Design review of an antibody Fv against a bacterial plasmid stabilization system protein

The target is a bacterial plasmid stabilization system protein, its residues named without a prefix: MGERRVRWTETARRDLDAIVNSIAEDSVENALAVLERLRERAESLQVAAGRGRVVPELRGLDVLQYREVIEQPWRIVYRIEADHVLVMAVRDGRRELRSLLLERLVRS

The starting Fv, numbered sequentially along its heavy (H:) and light (L:) chains: VH: QVQLQESGPGLVKPSQTLSLTCTVSGYSITGYYAWNWIRQHPGKGLEWIGYILYNGSTSYNPSLKSRVTISRDTSKNQFSLKLSSVTAADTAVYYCARLGNGDAYWGQGTLVTVSS VL: DVVMTQSPLSLPVTLGQPASISCRSSQSLVDSNGNNRLEWFQQRPGQSPRLLIYGGSNRASGVPDRFSGSGSGTDFTLKISRVEAEDVGVYYCYQSRKRTRTFGQGTKLEIK

Co-folded model of the target and the binder:
Amino acid sequence: MGERRVRWTETARRDLDAIVNSIAEDSVENALAVLERLRERAESLQVAAGRGRVVPELRGLDVLQYREVIEQPWRIVYRIEADHVLVMAVRDGRRELRSLLLERLVRS
Amino acid sequence: QVQLQESGPGLVKPSQTLSLTCTVSGYSITGYYAWNWIRQHPGKGLEWIGYILYNGSTSYNPSLKSRVTISRDTSKNQFSLKLSSVTAADTAVYYCARLGNGDAYWGQGTLVTVSS
Amino acid sequence: DVVMTQSPLSLPVTLGQPASISCRSSQSLVDSNGNNRLEWFQQRPGQSPRLLIYGGSNRASGVPDRFSGSGSGTDFTLKISRVEAEDVGVYYCYQSRKRTRTFGQGTKLEIK
Repeated sequence: MGERRVRWTETARRDLDAIVNSIAEDSVENALAVLERLRERAESLQVAAGRGRVVPELRGLDVLQYREVIEQPWRIVYRIEADHVLVMAVRDGRRELRSLLLERLVRS
Repeated sequence: QVQLQESGPGLVKPSQTLSLTCTVSGYSITGYYAWNWIRQHPGKGLEWIGYILYNGSTSYNPSLKSRVTISRDTSKNQFSLKLSSVTAADTAVYYCARLGNGDAYWGQGTLVTVSS
Repeated sequence: DVVMTQSPLSLPVTLGQPASISCRSSQSLVDSNGNNRLEWFQQRPGQSPRLLIYGGSNRASGVPDRFSGSGSGTDFTLKISRVEAEDVGVYYCYQSRKRTRTFGQGTKLEIK
């Protein structure tokens, strides 16, 4: 299996927009640079998507299908599908994420 | 290599709409940059007109805002300027440019003359 | 709007001598990361502008080291250590701190 397309859920796209909008209040150029870094990191999952660790907050609950890669301070949470990688969330890694991830990934 | 090229009529009559297109090669306009229009009146300095971002969001010079629309056509990798209700005061060389993050790419500029 | 004021507006310089151009903004150009959102552009006669300095003090790729930028906040300076004939043109400061971008009036550098 060589290369998978990377796709984004609507909620993950809204996560990106919120991050960008917050930074753009200060500097549009900084916001664009962060957006580029986040999308480049996620697009790197086209190859070797298994390299991301299982999300620790979910692993402790025996939910093993979600992985993450890091673009400090953000965590890019994704799931590997048969023919693509699906980015599920992008969140500030310094914030409490367990309940948010449960609500988005398990209960929805 | 990233290149920008302005195109459009060089002569526009007063009260009409000035319409220019910037064709971008070597980079997608959906990339994470601001895509700018800037003009320079004869013998004068540079005046920023506005930008359009990768996602279609715009910002305009307040002095021109009521007359300016910047848009894009991602299928053609182009972004465009419309300036309505032109007068002789709008005669200028018009540039498109990708600016920011330590880089700058400018088109060659196109002279637009507003005359009857 | 952020007003960008350059001085002098006209700068005759003898070849081989230094030149200095001031740019003052009506508001601080420092963003929350501590970066100055100030650029310097050079426009040679008959040409499109070209980036010289970004972030107040960083030389753009391909710009000779005789060009330097300094300053922070509201006061910025572009210096040319030894003016050469190809340096003739107009120099603009430009701010990208606010969504509404603005240029300075320009400084015309000429060889006297």

All structures and binding effects described here are computed predictions, not laboratory measurements.

Trial 1. H:Y54F removes the hydroxyl from H:Tyr54, which rests against target Leu32 and Leu35. Once this change is in the sequence, predicted affinity is lower, and the starting design remains the parent sequence. The variant has no reliable placement on the target. Since the ring survives, the hydroxyl probably matters, although the starting contacts do not show why.

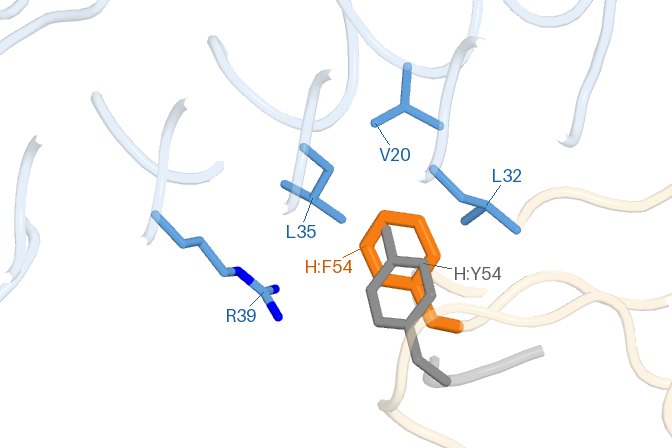
H:Y54F near target Val20, Leu32, Leu35 and Arg39, with the old side chain gray, the new one orange and target residues blue. Only one of the repeated predictions is pictured each time, with dashes for its possible hydrogen bonds; a bond that most other predictions lack is treated as absent in the text.

Trial 2. L:R101K replaces the CDR-L3 arginine that forms a salt bridge with target Glu29. Computationally, this binder binds comparably to the parent sequence, and the change is not kept. Lysine preserves the bridge, suggesting that either positive side chain can serve. Elsewhere, H:Asn101 gains contact with target Ala33 and L:Ser96 with Glu29, while H:Tyr32 loses Glu36.

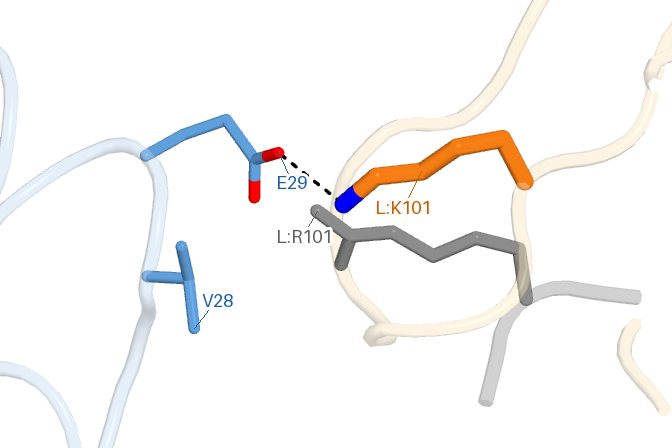
L:R101K beside target Val28 and Glu29.

Trial 3. H:N101H, L:D31L and L:S32R enter together. H:Asn101 grazes target Glu29 and Ala33, L:Asp31 hydrogen-bonds to Asn30 near the like-charged Asp26, and L:Ser32 hydrogen-bonds to Asp26. The variant's predicted binding falls far short of the parent sequence, which stays. No dependable bound arrangement emerges. Leucine cannot reproduce the aspartate's hydrogen bond, which may contribute, but the three effects cannot be separated.

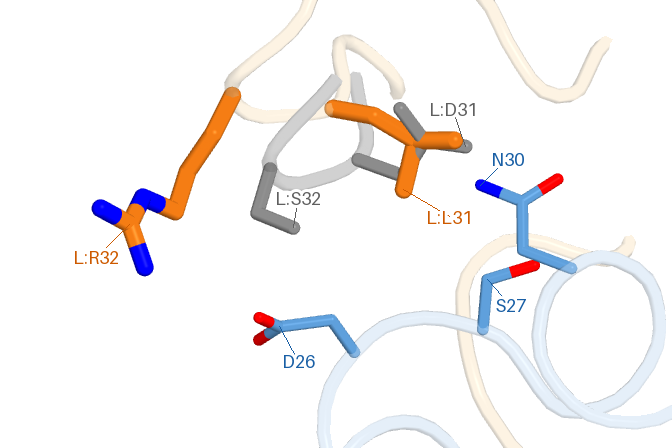
L:D31L and L:S32R with target Asp26, Ser27 and Asn30.

Trial 4. H:G102S alters a CDR-H3 glycine that has no consistent contact with the target. Carrying it, the binder is expected to attach more firmly, and the change joins the parent sequence. Serine makes no lasting contact either, but neighboring H:Asn101 now lies against target Glu29. The benefit may be indirect: serine allows fewer backbone conformations than glycine and could steady the loop.

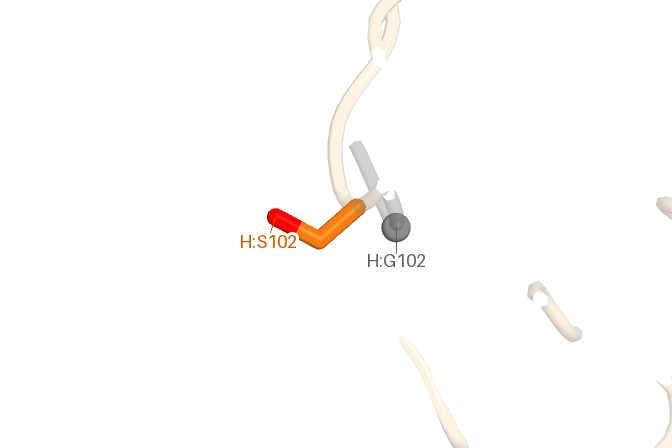
H:G102S, with no target residue near enough to draw.

Trial 5. L:S32N replaces a CDR-L1 serine that holds target Asp26 through a backbone hydrogen bond and a further polar link. With asparagine in place, predicted affinity is essentially unchanged, so serine stays. The backbone bond persists, while the other link gives way to packing against Asp26. The backbone may be what counts most here.

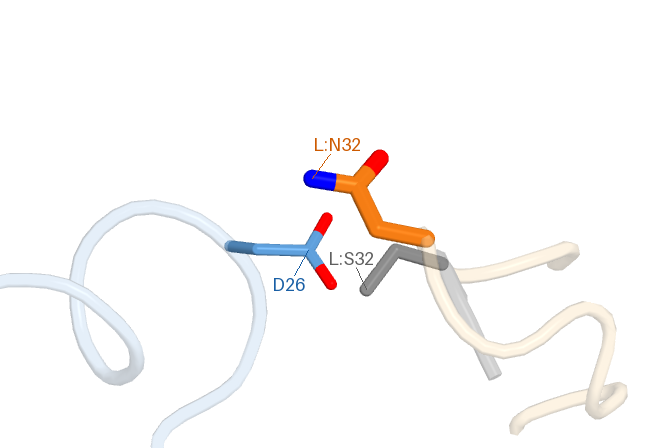
L:S32N next to target Asp26.

Trial 6. H:Y51L replaces a CDR-H2 tyrosine that only brushes target Val28. In the computation, this binder binds much less favorably than the parent sequence and is set aside. Its position on the target is uncertain. So light a contact does not explain the loss; the aromatic ring may help support the shape of the binding surface.

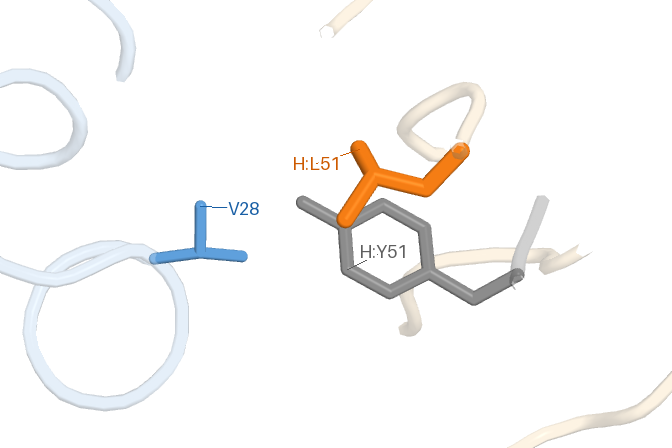
H:Y51L beside target Val28.

Trial 7. H:Y32F, H:L99I, L:R37H and L:K98G are combined. H:Tyr32 lies against target Leu35, Glu36 and Arg39, H:Leu99 skims Glu29, L:Arg37 hydrogen-bonds to Asn30, and L:Lys98 has no stable target partner. The variant's modelled binding outperforms the parent sequence, and all four changes go forward. H:Phe32 keeps the tyrosine's contacts and adds target Leu16 and Leu32, while H:Ile99 still skims Glu29. L:His37 trades the Asn30 bond for packing against Ser27, and L:Gly98 lightly meets the target from Ala24 to Val28. Elsewhere, H:Tyr54 and H:Asn55 gain hydrogen bonds to Asp17, and H:Tyr54 reaches Val20. A closer fit along these target helices could explain the gain, though no single change can be credited.

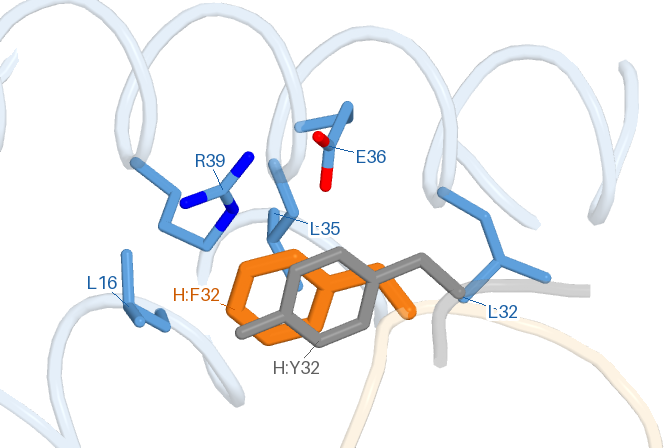
H:Y32F among target Leu16, Leu32, Leu35, Glu36 and Arg39.

Trial 8. L:S32K puts a positive side chain where serine hydrogen-bonds to target Asp26. Carrying it, the binder is predicted to attach about as firmly as before, and the parent sequence stands. Lysine keeps the backbone bond and leans on Asp26 without forming a salt bridge. As with asparagine, the preserved backbone interaction seems sufficient.

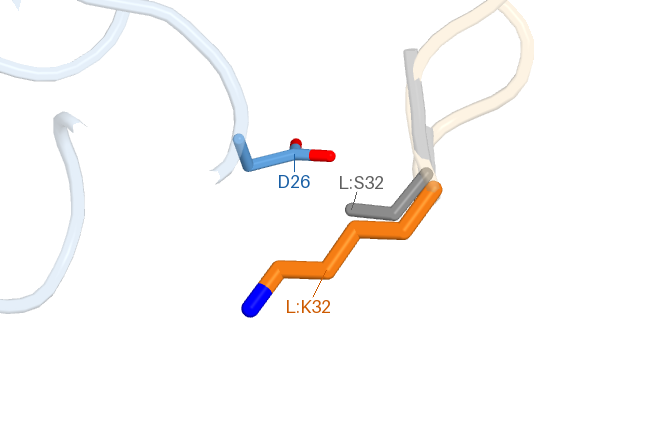
L:S32K next to target Asp26.

Trial 9. The changes are H:Y54R, L:S32W and L:R97K. H:Tyr54 hydrogen-bonds to target Asp17 and covers Val20, Leu32 and Leu35. L:Ser32 bonds to Asp26, which L:Arg97 also holds through packing, a salt bridge and a hydrogen bond to its backbone. Once these changes are in, predicted affinity is far lower, and none is kept. The variant finds no well-defined binding position. Arginine plausibly suits the hydrophobic patch poorly, and lysine may not reproduce arginine's grip on Asp26, but the bulky tryptophan could also contribute.

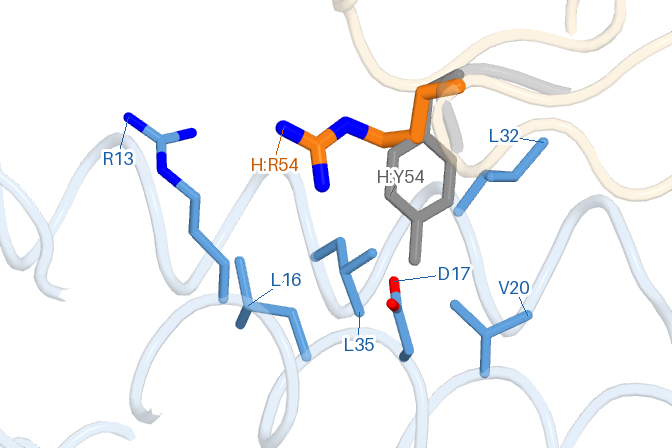
H:Y54R, with the variant laid onto the earlier design's pose, near target Asp17, Val20, Leu32 and Leu35.

Trial 10. H:F32Y and L:H37R restore starting residues, alongside H:N101G. H:Phe32 contacts target Leu16, Leu32, Leu35, Glu36 and Arg39, L:His37 meets Ser27, and H:Asn101 rests on Glu29. Computationally, this binder binds more favorably than the parent sequence and replaces it. H:Tyr32 gives up Leu16 and Leu32, H:Gly101 has no persistent contact, and L:Arg37 hydrogen-bonds to Ser27 and Asn30. In addition, L:Arg99 gains hydrogen bonds to target Asn21 and packing against Ala24. These polar links may outweigh the lost packing, although each change's share is unknown. The phenylalanine's extra contacts appear dispensable.

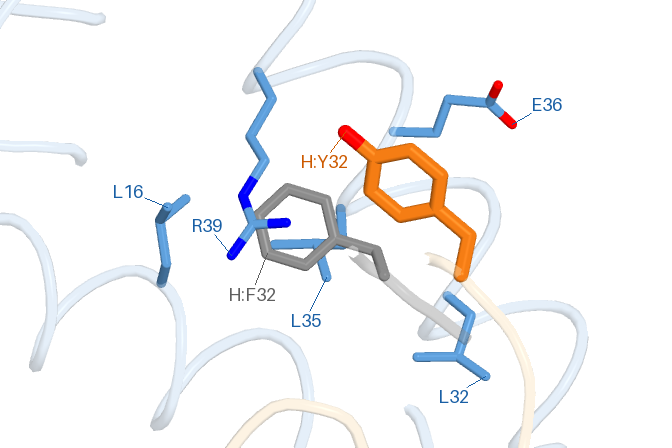
H:F32Y among target Leu16, Leu32, Leu35, Glu36 and Arg39.

Trial 11. L:D31K reverses the charge of an aspartate that hydrogen-bonds to target Asn30 and sits close to negatively charged Asp26. The variant's predicted binding underperforms the parent sequence by a wide margin, so aspartate stays. Lysine settles against target Ser27 and the Asn30 bond disappears. L:Ser32 also loses its backbone bond to Asp26, and L:Arg97 its packing there. The aspartate probably positions CDR-L1, a role worth more than relief of the apparent repulsion.

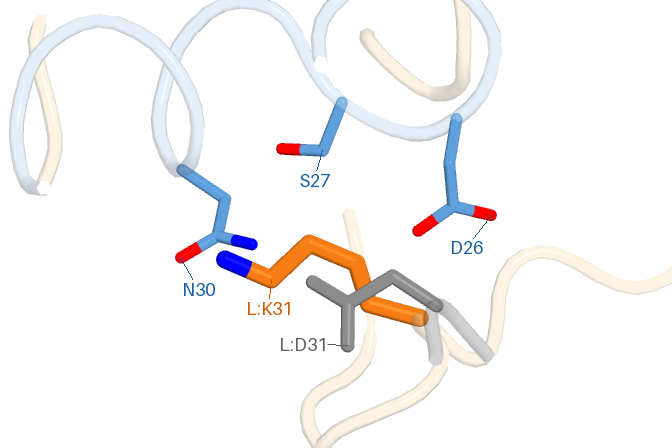
L:D31K with target Asp26, Ser27 and Asn30.

Trial 12. H:Y33F, H:Y54W, L:R37Q and L:R99K come together. H:Tyr33 grazes target Leu32, and H:Tyr54 engages Asp17, Val20, Leu32 and Leu35. L:Arg37 bonds to Ser27 and Asn30, while L:Arg99 bonds to Asn21, lies on Ala24 and forms a salt bridge with Glu25. With these changes, the binder is expected to attach far less firmly, and they are dropped. The binder shifts on the target: H:Phe33 presses on Leu32, and H:Trp54 meets Val20, Ala24 and Leu32 and bonds to Asn21. L:Gln37 rests on Glu29, and L:Lys99 bonds only to the Glu25 backbone. H:Asn55 moves from Asp17 to Asn21, and H:Tyr51 leaves Val28. The new contacts apparently fail to make up for the lost salt bridge and original fit, with no single cause isolated.

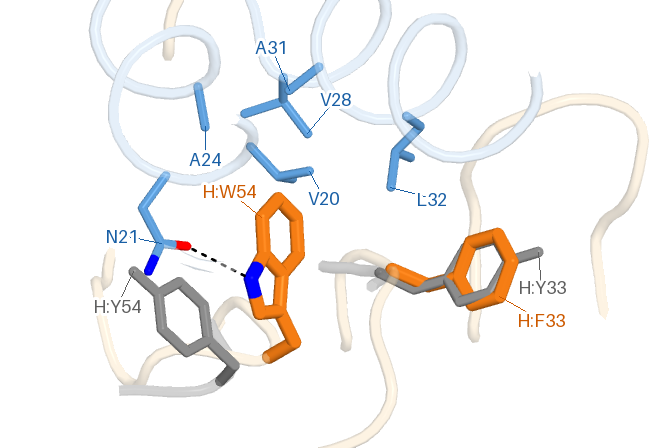
H:Y54W and H:Y33F, with the old binder laid onto the new pose, near target Val20, Asn21, Ala24 and Leu32.

Trial 13. L:S32R, this time alone, replaces the serine that hydrogen-bonds to target Asp26. Once it is in the sequence, computed affinity is about the same, and serine is retained. Arginine keeps the backbone bond, lies against Asp26 and adds a salt bridge, perhaps too exposed to water to pay off. This points toward the other two changes as the source of the loss in trial 3, although the parent sequence differs.

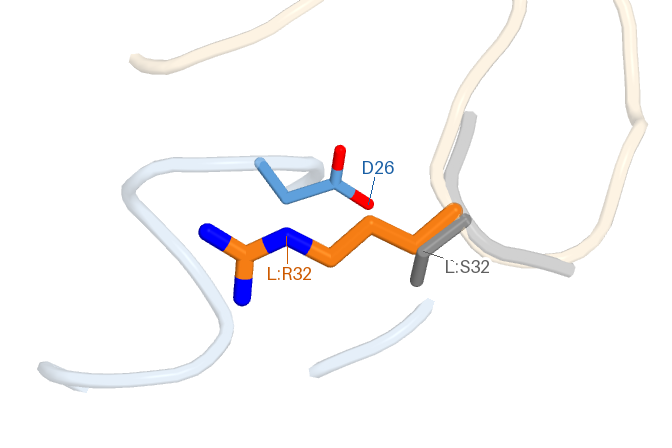
L:S32R next to target Asp26.

Trial 14. H:N55K, L:N33Y and L:R101Y are combined. H:Asn55 touches and hydrogen-bonds to target Asp17, L:Asn33 brushes Asn30, and L:Arg101 pairs with Glu29. Computationally, this binder compares very unfavorably with the parent sequence, which stays. It cannot be placed reliably on the target. Tyrosine removes the positive charge that lysine preserves in trial 2, making the lost Glu29 salt bridge a plausible cause, though either other change may matter too.

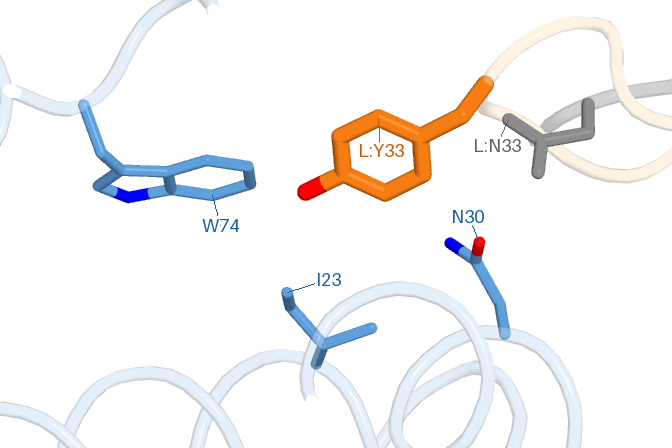
L:N33Y near target Ile23, Asn30 and Trp74.

Trial 15. The changes are H:Y51V, L:S32G, L:R37K and L:R97E. H:Tyr51 rests on target Val28, L:Ser32 bonds to Asp26, L:Arg37 bonds to Ser27 and Asn30, and L:Arg97 forms its salt bridge with Asp26. The variant's modelled binding lags far behind the parent sequence, and it is discarded. No convincing complex is predicted. Glutamate would likely repel Asp26, and valine removes the same ring as trial 6, so several losses may add up.

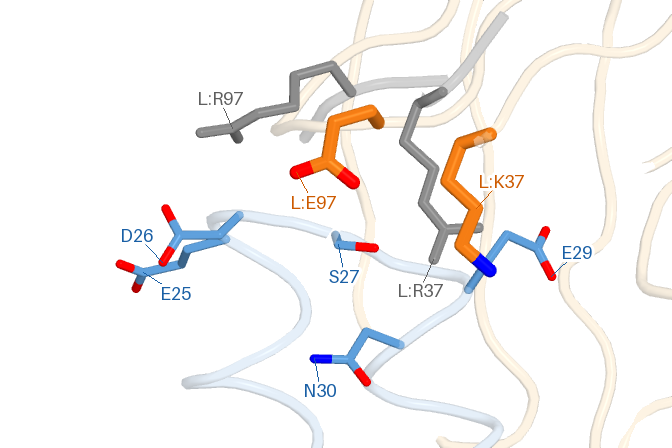
L:R37K and L:R97E with target Glu25, Asp26, Ser27, Glu29 and Asn30.

Trial 16. H:Y51W, H:Y54V and L:R99Y enter together. H:Tyr51 contacts target Val28, H:Tyr54 spans Asp17, Val20, Leu32 and Leu35, and L:Arg99 engages Asn21, Ala24 and Glu25. Carrying these changes, the binder is predicted to attach much less firmly, and the parent sequence stands. H:Trp51 still covers Val28, but H:Val54 scarcely reaches the leucines and has no Asp17 bond, and H:Asn55 loses its packing on Asp17. L:Tyr99 bonds to the Asn21 backbone and touches Ala24 and Glu25 without a salt bridge. The small valine and the missing charge are likely contributors, though neither is tested alone.

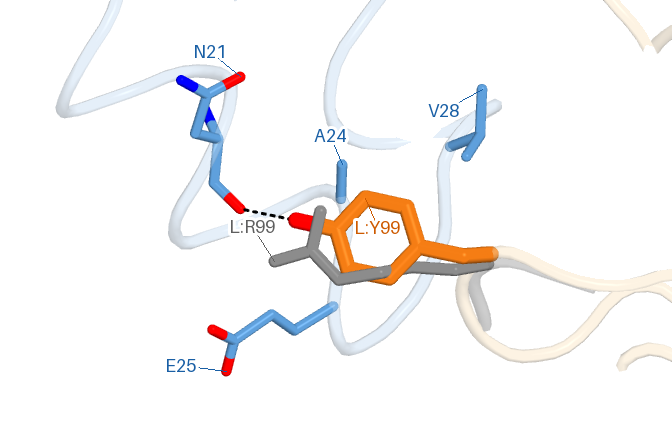
L:R99Y with target Asn21, Ala24, Glu25 and Val28.

The best design overall comes from trial 10: VH: QVQLQESGPGLVKPSQTLSLTCTVSGYSITGYYAWNWIRQHPGKGLEWIGYILYNGSTSYNPSLKSRVTISRDTSKNQFSLKLSSVTAADTAVYYCARIGGSDAYWGQGTLVTVSS VL: DVVMTQSPLSLPVTLGQPASISCRSSQSLVDSNGNNRLEWFQQRPGQSPRLLIYGGSNRASGVPDRFSGSGSGTDFTLKISRVEAEDVGVYYCYQSRGRTRTFGQGTKLEIK

It differs from the start by H:L99I, H:N101G, H:G102S and L:K98G. Its predicted binding is far better, and its interface is modelled with confidence.

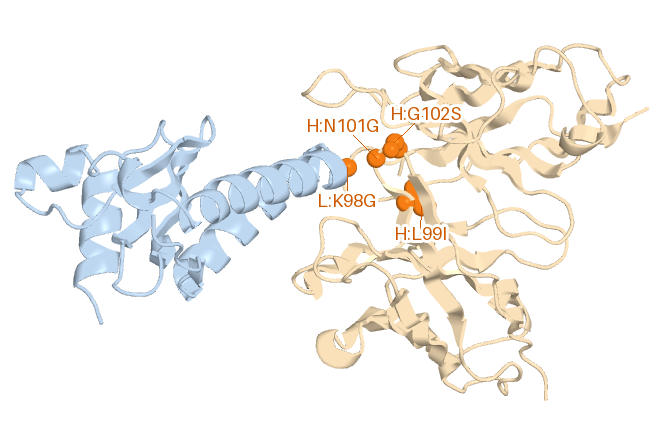
The whole final complex, with the target pale blue, the binder pale orange and side chains that differ from the start as orange spheres.

The predictions favor a binder that covers the target's hydrophobic helical surface with aromatic rings and meets its acidic residues with positive charges. On the heavy chain, H:Tyr32 lies on Leu35, Glu36 and Arg39, while H:Tyr51 and H:Leu53 cover Val28. H:Tyr54 appears to need both its ring, for Val20, Leu32 and Leu35, and its hydroxyl, likely for Asp17, which H:Asn55 also bonds. On the light chain, L:Arg99, L:Arg97 and L:Arg101 pair with target Glu25, Asp26 and Glu29, respectively. Lysine can replace L:Arg101, while the other two are changed only in combinations. L:Asp31 and L:Arg37 supply hydrogen bonds around Asn30, and L:Ser32 tolerates asparagine, lysine or arginine, each keeping the backbone bond to Asp26.

The retained changes all lie in CDR-H3 and CDR-L3 and may improve loop fit, with small residues at H:101 and H:102 and a glycine at L:98 that bonds backbone to backbone with Asp26. The predictions argue against replacing H:Tyr51 with an aliphatic residue, altering H:Tyr54, reversing the charge of L:Asp31 and, less directly, removing the positive charges that face the target's acidic residues.